# Fitting an antibody to a bacterial deaminase

The starting design is an antibody Fv modelled against 2-iminobutanoate/2-iminopropanoate deaminase from Thermodesulfobacteriota. Every structure here is a prediction, and each mutation's effect is inferred from the computed interface rather than measured.

Target sequence: MAIATIHTDKAPAAVGPYSQAVQSGNMIFVSGQLGLIPEKGALAPGFKEQTRQALQNMQAILEAGNSSLSQVLSVDVFVTDMSRFADLNAIYEEFFSDHAPARAAIEVKGLPLGGLVEFKCIALVD

Starting design: VH: QVQLQESGAGLVKPSETLSLTCGVAGGSISGHTLSWIRQPPGKGLEWIGEIYNLRNTDYNPSLKSRVTISVDTSKSQFSLKLSSVTAADTAVYYCARDKAELGLAGTPVYWGQGTLVTVSS VL: DIQMTQSPSILSASVGDRVTITCRASQSVDFSVAWYQQKPGKAPTLVIYDDYELHSGVPSRFSGTESGTEFTLTISSLQPDDFATYYCQQISPDTKTFGQGTKLEIK

Predicted structure:
């Protein structure tokens, strides 16, 4: 069974031993996305801004793999401060307005680069 | 304790280059956003620009053609050059650094005491 | 370029008053807002970041709100130490524009 790697310049480059996403069969696995701005290589300034940017990064990677937000099966959400979760949900609903994938949300002690939020997803590819 | 201090000439002639250095003690400059902000006497704060990732710069569009911000990691310093100055560039100049802790990246948190630079013949 | 329009320019108040200072952004694009206090002859000090987060060591009488393009700084019960000039700053990836400032004076 072949494993294809996915890459796009519309999302942050992989800066370690990982791919932006990998595909096998009809499934795509998107690496955890921080609120990094692709063209700047810096985190968006603020929790809501990082939430939006991380979801945009995830969407860009899905599209590069010929997938979409409507094909997402599962989302893992990592935050450093659960008290901001309502702000996250408001933005998240803009991306998942008609389709709600399975979801887990976890408060963590820290994220890479001092990130405030991270999203990881699994999706179908047609 | 992170401490920032501006240094440089307090008097600059019109058409010359304003040059300031900010020394950073009690903390690093790597992994931080380093900023210059100015305040004309009796007026408000004006963001001049910043450097992050040691080389990436963003400048106030109104000043961009005249501004250079640079870093010297070996001396734990960063610098401002503003070319072709006029009397309108007379101000107190502040250097600042962000705090890399959660939620404060890119926000000026630690400020120098400020240094007055007068542009006069 | 994002402009921040801060109001009022001057606010006269008494100790114990509730005061509110407003900044309006020219755009609703993704950015956060910080608030600073500045006393004469001193550098600004951070009060609020990320719209409404209180910076370490700042008294709980300070608070921030965000609604669309409108951002506020509120002092619930004004103390003598709070008379100063206040600035908002938009924090975006490209620029970090300040409002014009509000001088909070004793009545």
């Amino acid at each position: 069974m072949a494993i294809a790697t996915i890459h796009t310049d519309k999302a942050p480059a992989a800066v370690g031993p990982y791919s932006q996403a990998v595909q096998s069969g009809n499934m795509i696995f998107v690496s955890g996305q921080l609120g990094l701005i692709p063209e700047k290589g810096a985190l968006a300034p603020g929790f809501k801004e990082q939430t939006r940017q991380a979801l945009q990064n995830m969407q860009a990677i899905l599209e590069a793999g010929n997938s979409s937000l409507s094909q997402v099966l599962s989302v893992d959400v990592f935050v450093t401060d659960m008290s901001r979760f309502a702000d996250l949900n408001a933005i998240y609903e803009e991306f998942f307005s008609d389709h709600a994938p399975a979801r887990a949300a976890i408060e963590v002690k820290g994220l890479p680069l001092g990130g405030l939020v991270e999203f990881k997803c699994i999706a179908l590819v047609d | 304790q992170v401490q920032l201090q501006e240094s440089g000439a307090g008097l600059v002639k019109p058409s010359e280059t304003l040059s300031l250095t900010c020394g950073v003690a009690g903390g690093s400059i790597s992994g931080h956003t380093l900023s210059w902000i100015r305040q004309p006497p009796g007026k408000g704060l004006e963001w001049i620009g910043e450097i992050y990732n040691l080389r990436n710069t963003d400048y106030n569009p109104s000043l961009k053609s005249r501004v250079t911000i640079s870093v010297d990691t070996s001396k734990s310093q960063f610098s401002l050059k503003l070319s072709s100055v006029t009397a309108a560039d007379t101000a107190v100049y502040y250097c600042a650094r962000d705090k890399a802790e959660l939620g404060l990246a890119g926000t000026p948190v630690y400020w120098g005491q400020g240094t007055l630079v007068t542009v006069s013949s | 370029d994002i402009q921040m329009t801060q109001s009022p320019s001057i606010l006269s108040a008494s100790v114990g008053d509730r005061v509110t200072i407003t900044c309006r952004a020219s755009q609703s694009v993704d950015f956060s807002v910080a608030w600073y206090q500045q006393k004469p002859g001193k550098a600004p000090t951070l009060v609020i970041y990320d719209d409404y987060e209180l910076h370490s060591g700042v008294p709980s009488r300070f608070s921030g709100t965000e609604s669309g393009t409108e951002f506020t700084l509120t002092i619930s019960s004004l103390q003598p130490d709070d008379f100063a000039t206040y600035y908002c700053q938009q924090i975006s990836p490209d620029t970090k524009t300040f409002g014009q400032g509000t001088k909070l004076e004793i009545k």

Numbering is sequential along each chain. Antibody residues are labelled heavy or light, and all others belong to the target.

Both chains meet a target stretch running from I37 to P45. Heavy D58 and light D94 form salt bridges with K40, while light I91 and light P93 rest against P45. Nearby, acidic light-chain residues pair with K48 and R84.

## Around K40 and P45

Trial 1 makes heavy N56->H + light K96->S. The asparagine only grazes K40, and the lysine has no lasting target contact. Predicted affinity rises sharply, making this the current lead. The histidine packs against K40, which gains a salt bridge with heavy E50 and loses the one with light D94. The ring may offer K40's long side chain a better surface, though either mutation could be responsible.

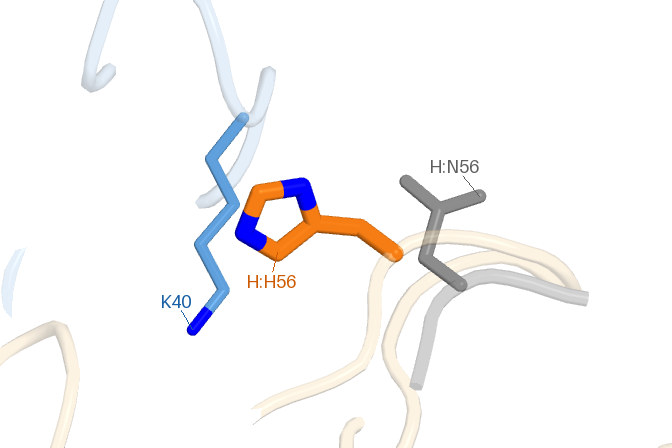
Heavy N56->H beside K40, with the old side chain in gray, the new one in orange and the target in blue. Throughout, dashed lines are the polar contacts of just the one model drawn; a bond that most other predictions lack is treated as absent in the text.

Trial 2 tries light S32->F + light P93->I. The serine hydrogen-bonds to the P45 backbone, while the proline touches I37 and P45 and bonds to K40 through its own backbone. The result is a steep fall in predicted affinity. Phenylalanine lies against P45 and G46 but cannot supply the hydrogen bond, and isoleucine loses P45. Both spots may suit compact residues.

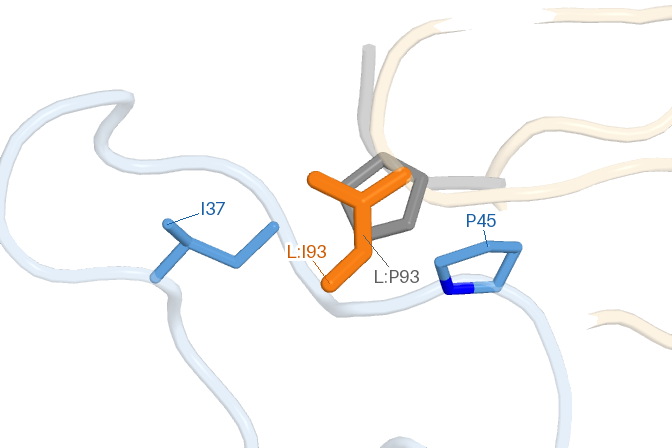
Light P93->I with target I37 and P45.

In trial 3, heavy G103->A + light I91->H changes a glycine that brushes G114 and L116 and an isoleucine resting on P45. Predicted affinity falls a long way. Histidine still reaches P45, but heavy Y52 loses G41 and heavy A105 loses L43, suggesting that the new side chains shift the wider fit.

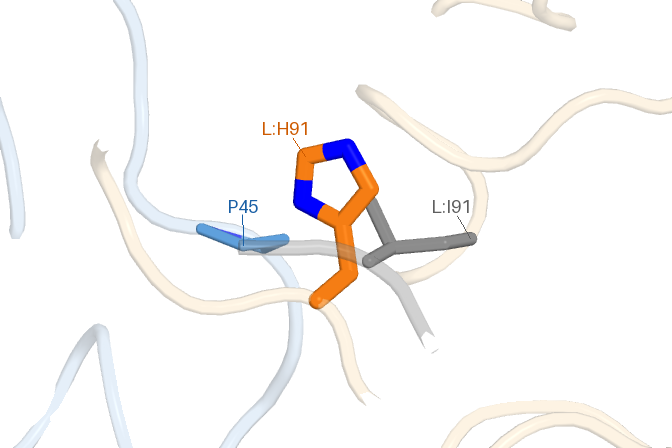
Light I91->H next to target P45.

Trial 4 combines heavy A105->I + light D51->E + light P93->L. The alanine touches L43, the aspartate pairs with K48, and the proline sits against I37 and P45. Predicted affinity falls. Isoleucine and leucine preserve the packing, with leucine adding A44, but glutamate trades K48 for R84 and approaches E49. Repulsion between those acids may contribute.

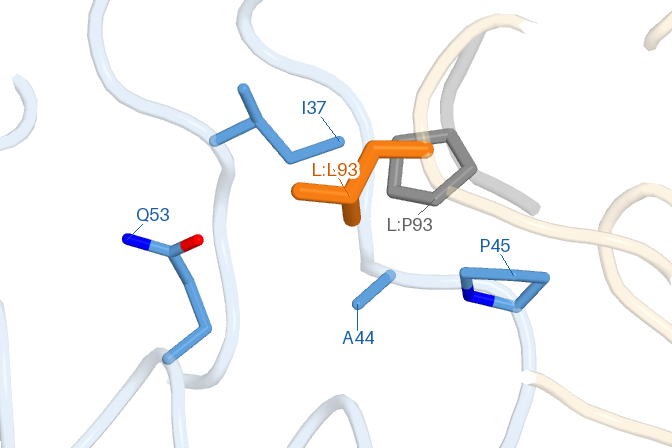
Light P93->L among target I37, A44, P45 and Q53.

Trial 5, heavy H56->E + light P93->W, replaces the histidine on K40 and the proline on I37 and P45. A large fall in predicted affinity follows. Despite its complementary charge, glutamate finds no stable contact with K40, and tryptophan touches I37 and K40 but leaves P45. Lost packing is a plausible cause.

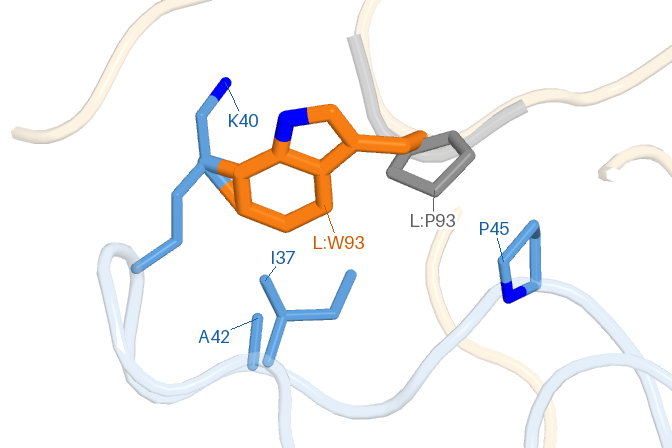
Light P93->W with target I37, K40, A42 and P45.

Trial 6 makes heavy Y52->A + light H55->Y + light P93->S. The old tyrosine covers K40 through A42 and hydrogen-bonds to the G41 backbone, the histidine has no steady partner, and the proline touches I37 and P45. Predicted affinity rises, and all three mutations join the current lead. Heavy N53 takes over the bond to G41, serine retains the backbone bond to K40, and light Y55 stays uninvolved. Smaller side chains may let the loops settle more comfortably, although no mutation is tested alone.

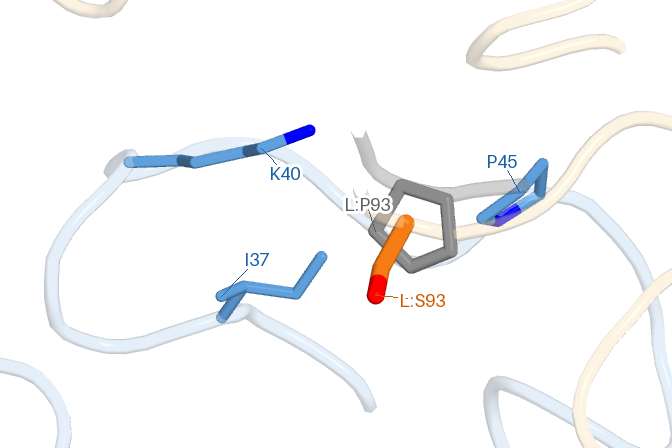
Light P93->S beside target I37, K40 and P45.

## From the P45 loop to the charged helix

Trial 7 is light D30->N + light S32->N + light S92->M. The aspartate forms a salt bridge with R52, light S32 bonds to the P45 backbone, and light S92 skims P45. Predicted affinity falls sharply, and the antibody can no longer be placed reliably. Neutralizing R52's partner could matter, but there are no trustworthy new contacts to check.

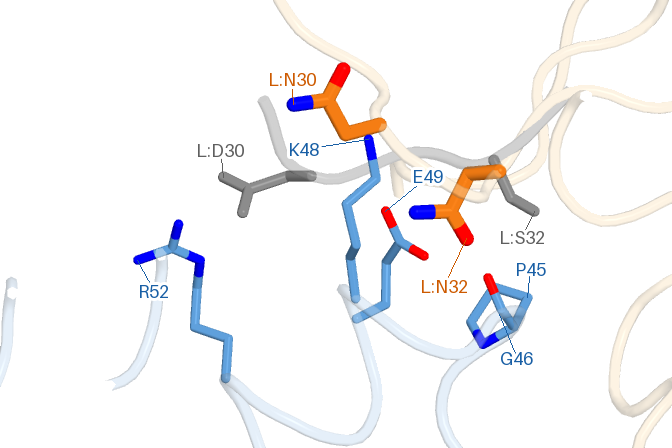
Light S32->N + light D30->N, overlaid on the earlier design's pose, with target P45, G46, K48, E49 and R52.

Trial 8 brings heavy D58->N + heavy G106->I, altering an aspartate paired with K40 and a glycine just within reach of P45. Predicted affinity falls. Asparagine gives up the salt bridge, while isoleucine packs against P45. Added bulk may strain the loop, though its effect cannot be separated from the change in charge.

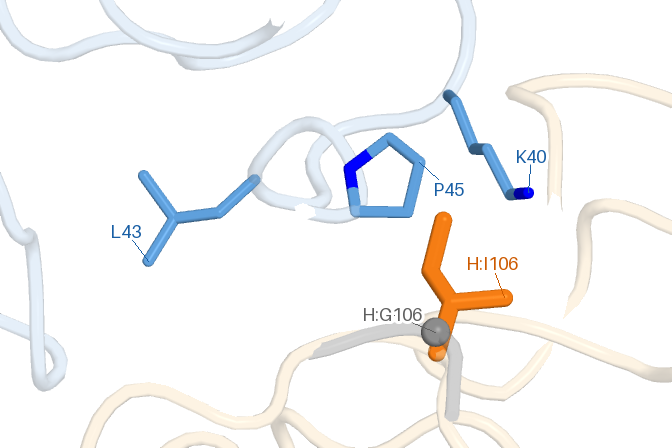
Heavy G106->I near target K40, L43 and P45.

In trial 9, the mutations are heavy N53->D + light F31->W + light D51->K. The asparagine bonds to the G41 backbone, the phenylalanine's backbone bonds to E49, and the aspartate pairs with K48. Predicted affinity falls heavily, leaving the binding arrangement uncertain. One likely problem is a positive lysine placed where K48 had a negative partner.

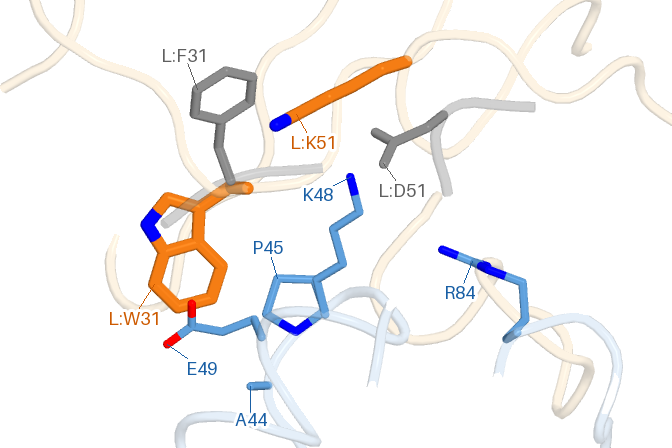
Light F31->W + light D51->K with target A44, P45, K48, E49 and R84.

## The R84 patch and the K40 edge

Trial 10 tests heavy G103->F + light Y52->N + light S93->W. The glycine lightly touches G114 and L116, and the serine's backbone bonds to K40. The tyrosine lies against R84, hydrogen-bonding to it and to D87. Predicted affinity falls far below the current lead's, and no dependable pose emerges. Crowding from the large rings and loss of the tyrosine's contacts are both possible explanations.

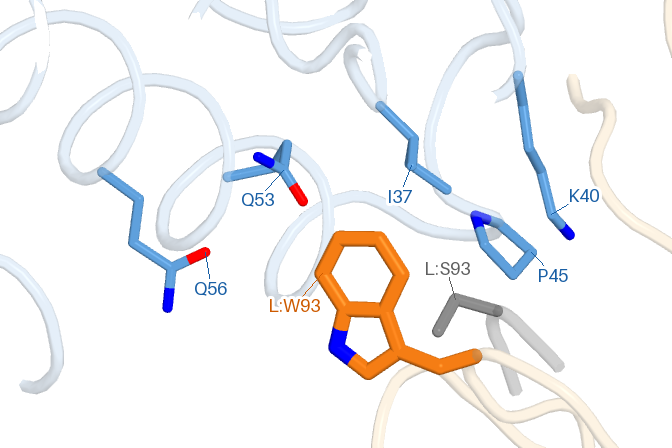
Light S93->W, overlaid on the earlier design's pose, with target I37, K40, P45, Q53 and Q56.

Trial 11, heavy H56->N + light Y52->T, changes the histidine resting on E39 and K40 and the tyrosine that meets R84 and D87. The fall in predicted affinity is large. Asparagine still packs against K40, but threonine has no lasting contact, probably because it is too short. The reversal of heavy N56->H may share the blame.

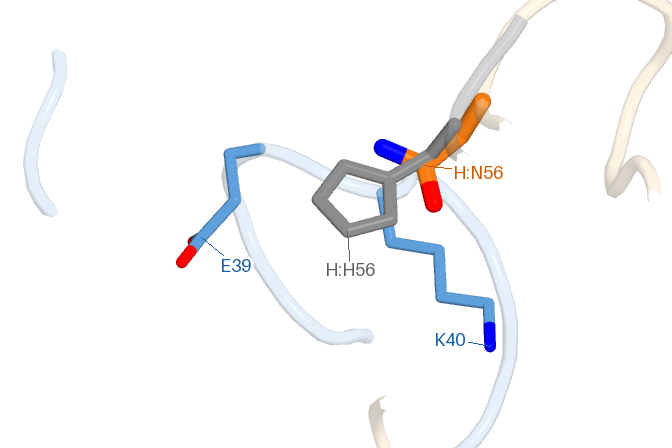
Heavy H56->N beside target E39 and K40.

Trial 12 makes heavy D58->R + light F31->H, where the aspartate pairs with K40 and the phenylalanine's backbone bonds to E49. Predicted affinity holds about level, so the current lead stays. Arginine puts positive charge near K40, which also loses its bridge to heavy E50, and the new histidine's backbone bonds to K48. New hydrogen bonds from heavy N53 and heavy H56 to the target backbone may compensate. Salt bridges to K40 appear dispensable.

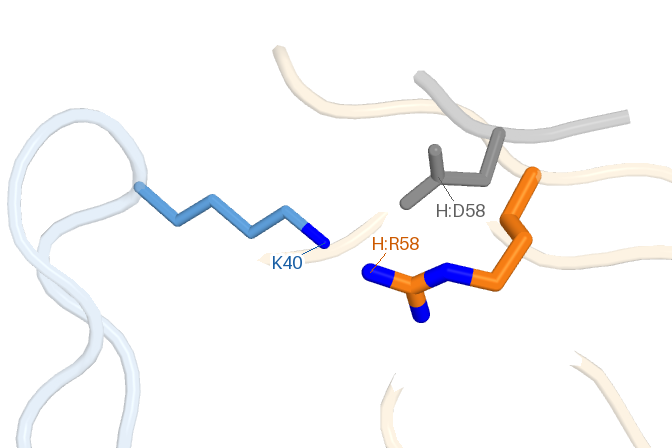
Heavy D58->R next to target K40.

## Across the rim, from K40 to R52

Trial 13 combines heavy N53->L + light S32->Y + light D50->W. The original residues hydrogen-bond to the backbones of G41, P45 and F47 respectively, and the aspartate also pairs with R84. Predicted affinity falls steeply, with no reliable placement of the antibody. Bulkier side chains probably cannot reproduce these close polar contacts.

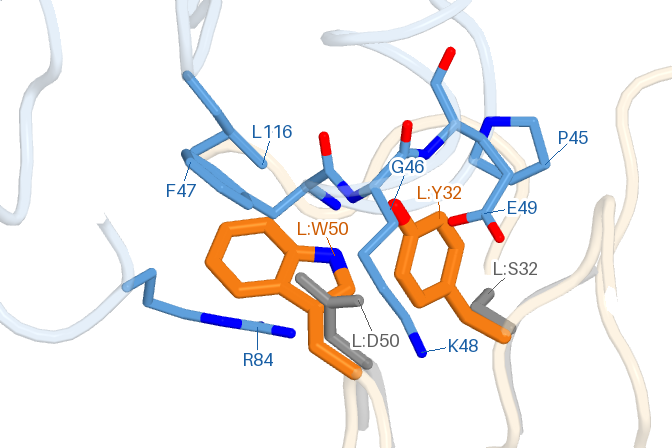
Light D50->W + light S32->Y, overlaid on the earlier design's pose, with target P45, G46, F47, K48, E49, R84 and L116.

Trial 14 tries heavy D58->E + light D94->L. The heavy-chain aspartate forms a salt bridge with K40, which the light-chain one only grazes. Predicted affinity rises, and this variant becomes the current lead. Glutamate scarcely reaches K40 and leucine has no steady partner, so their own contacts do not explain the gain. A shift in fit might: heavy N53 adds a bond to the K40 backbone, light D30 packs against K48, and light D51 pairs with R84. Some contacts also disappear, including light S32's bond to P45.

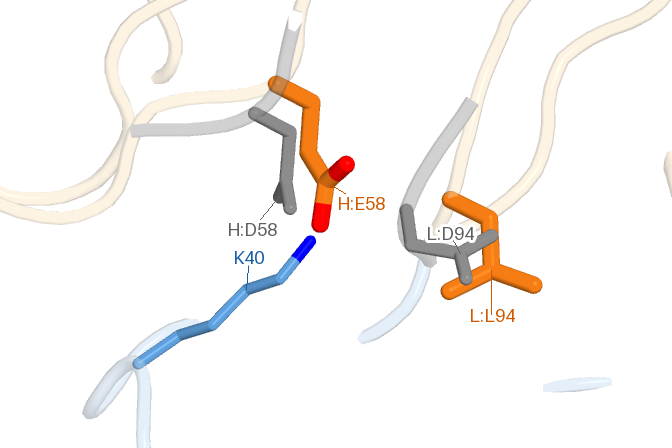
Heavy D58->E + light D94->L around target K40.

Trial 15 is heavy A52->W + light D30->Y. The alanine brushes K40 and A42, while the aspartate rests against K48 and E49 and pairs with R52. Predicted affinity falls sharply, and the pose is too uncertain to read. Removing the acid by R52, crowding the K40 edge, or both could account for it.

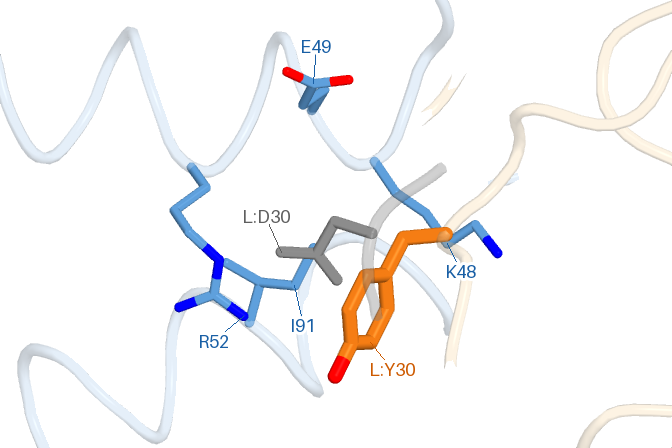
Light D30->Y, overlaid on the earlier design's pose, with target K48, E49, R52 and I91.

## The whole interface

The best design comes from trial 14, with a confidently modelled interface and predicted affinity far above the start. It carries heavy Y52->A + heavy N56->H + heavy D58->E + light H55->Y + light P93->S + light D94->L + light K96->S.

Final design: VH: QVQLQESGAGLVKPSETLSLTCGVAGGSISGHTLSWIRQPPGKGLEWIGEIANLRHTEYNPSLKSRVTISVDTSKSQFSLKLSSVTAADTAVYYCARDKAELGLAGTPVYWGQGTLVTVSS VL: DIQMTQSPSILSASVGDRVTITCRASQSVDFSVAWYQQKPGKAPTLVIYDDYELYSGVPSRFSGTESGTEFTLTISSLQPDDFATYYCQQISSLTSTFGQGTKLEIK

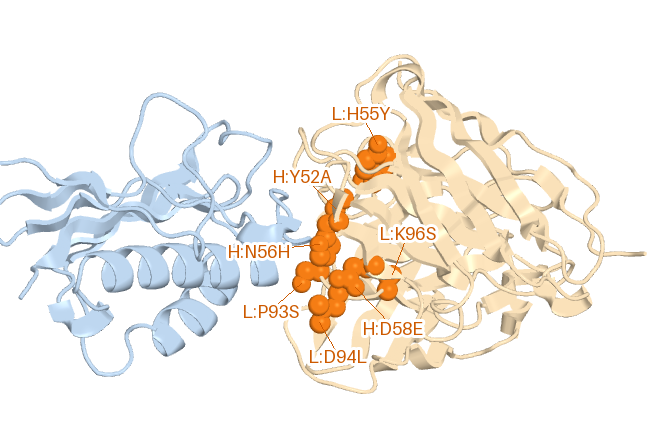
The final complex, with the target in pale blue, the antibody in pale orange and side chains that differ from the start as orange spheres.

Because every trial changes several residues, preferences at single positions remain inferences. The predictions favor an acidic light-chain surface facing the target's positive charges: light D30 for R52, light D51 and light E66 for K48, and light D50, light D51 and light E53 for R84. They also favor tyrosine at light 52, reaching R84 and D87, and nonpolar packing from light I91 on P45 and heavy A105 on L43.

Around K40, shape and hydrogen bonding seem to count for more than charge. The favored set is histidine at heavy 56, asparagine at heavy 53, and small residues at heavy 52 and light 93. The predictions argue against removing the acids at light 30, 50 and 51, shortening light Y52, or adding bulk at light 32, light 93, heavy 103 and heavy 106.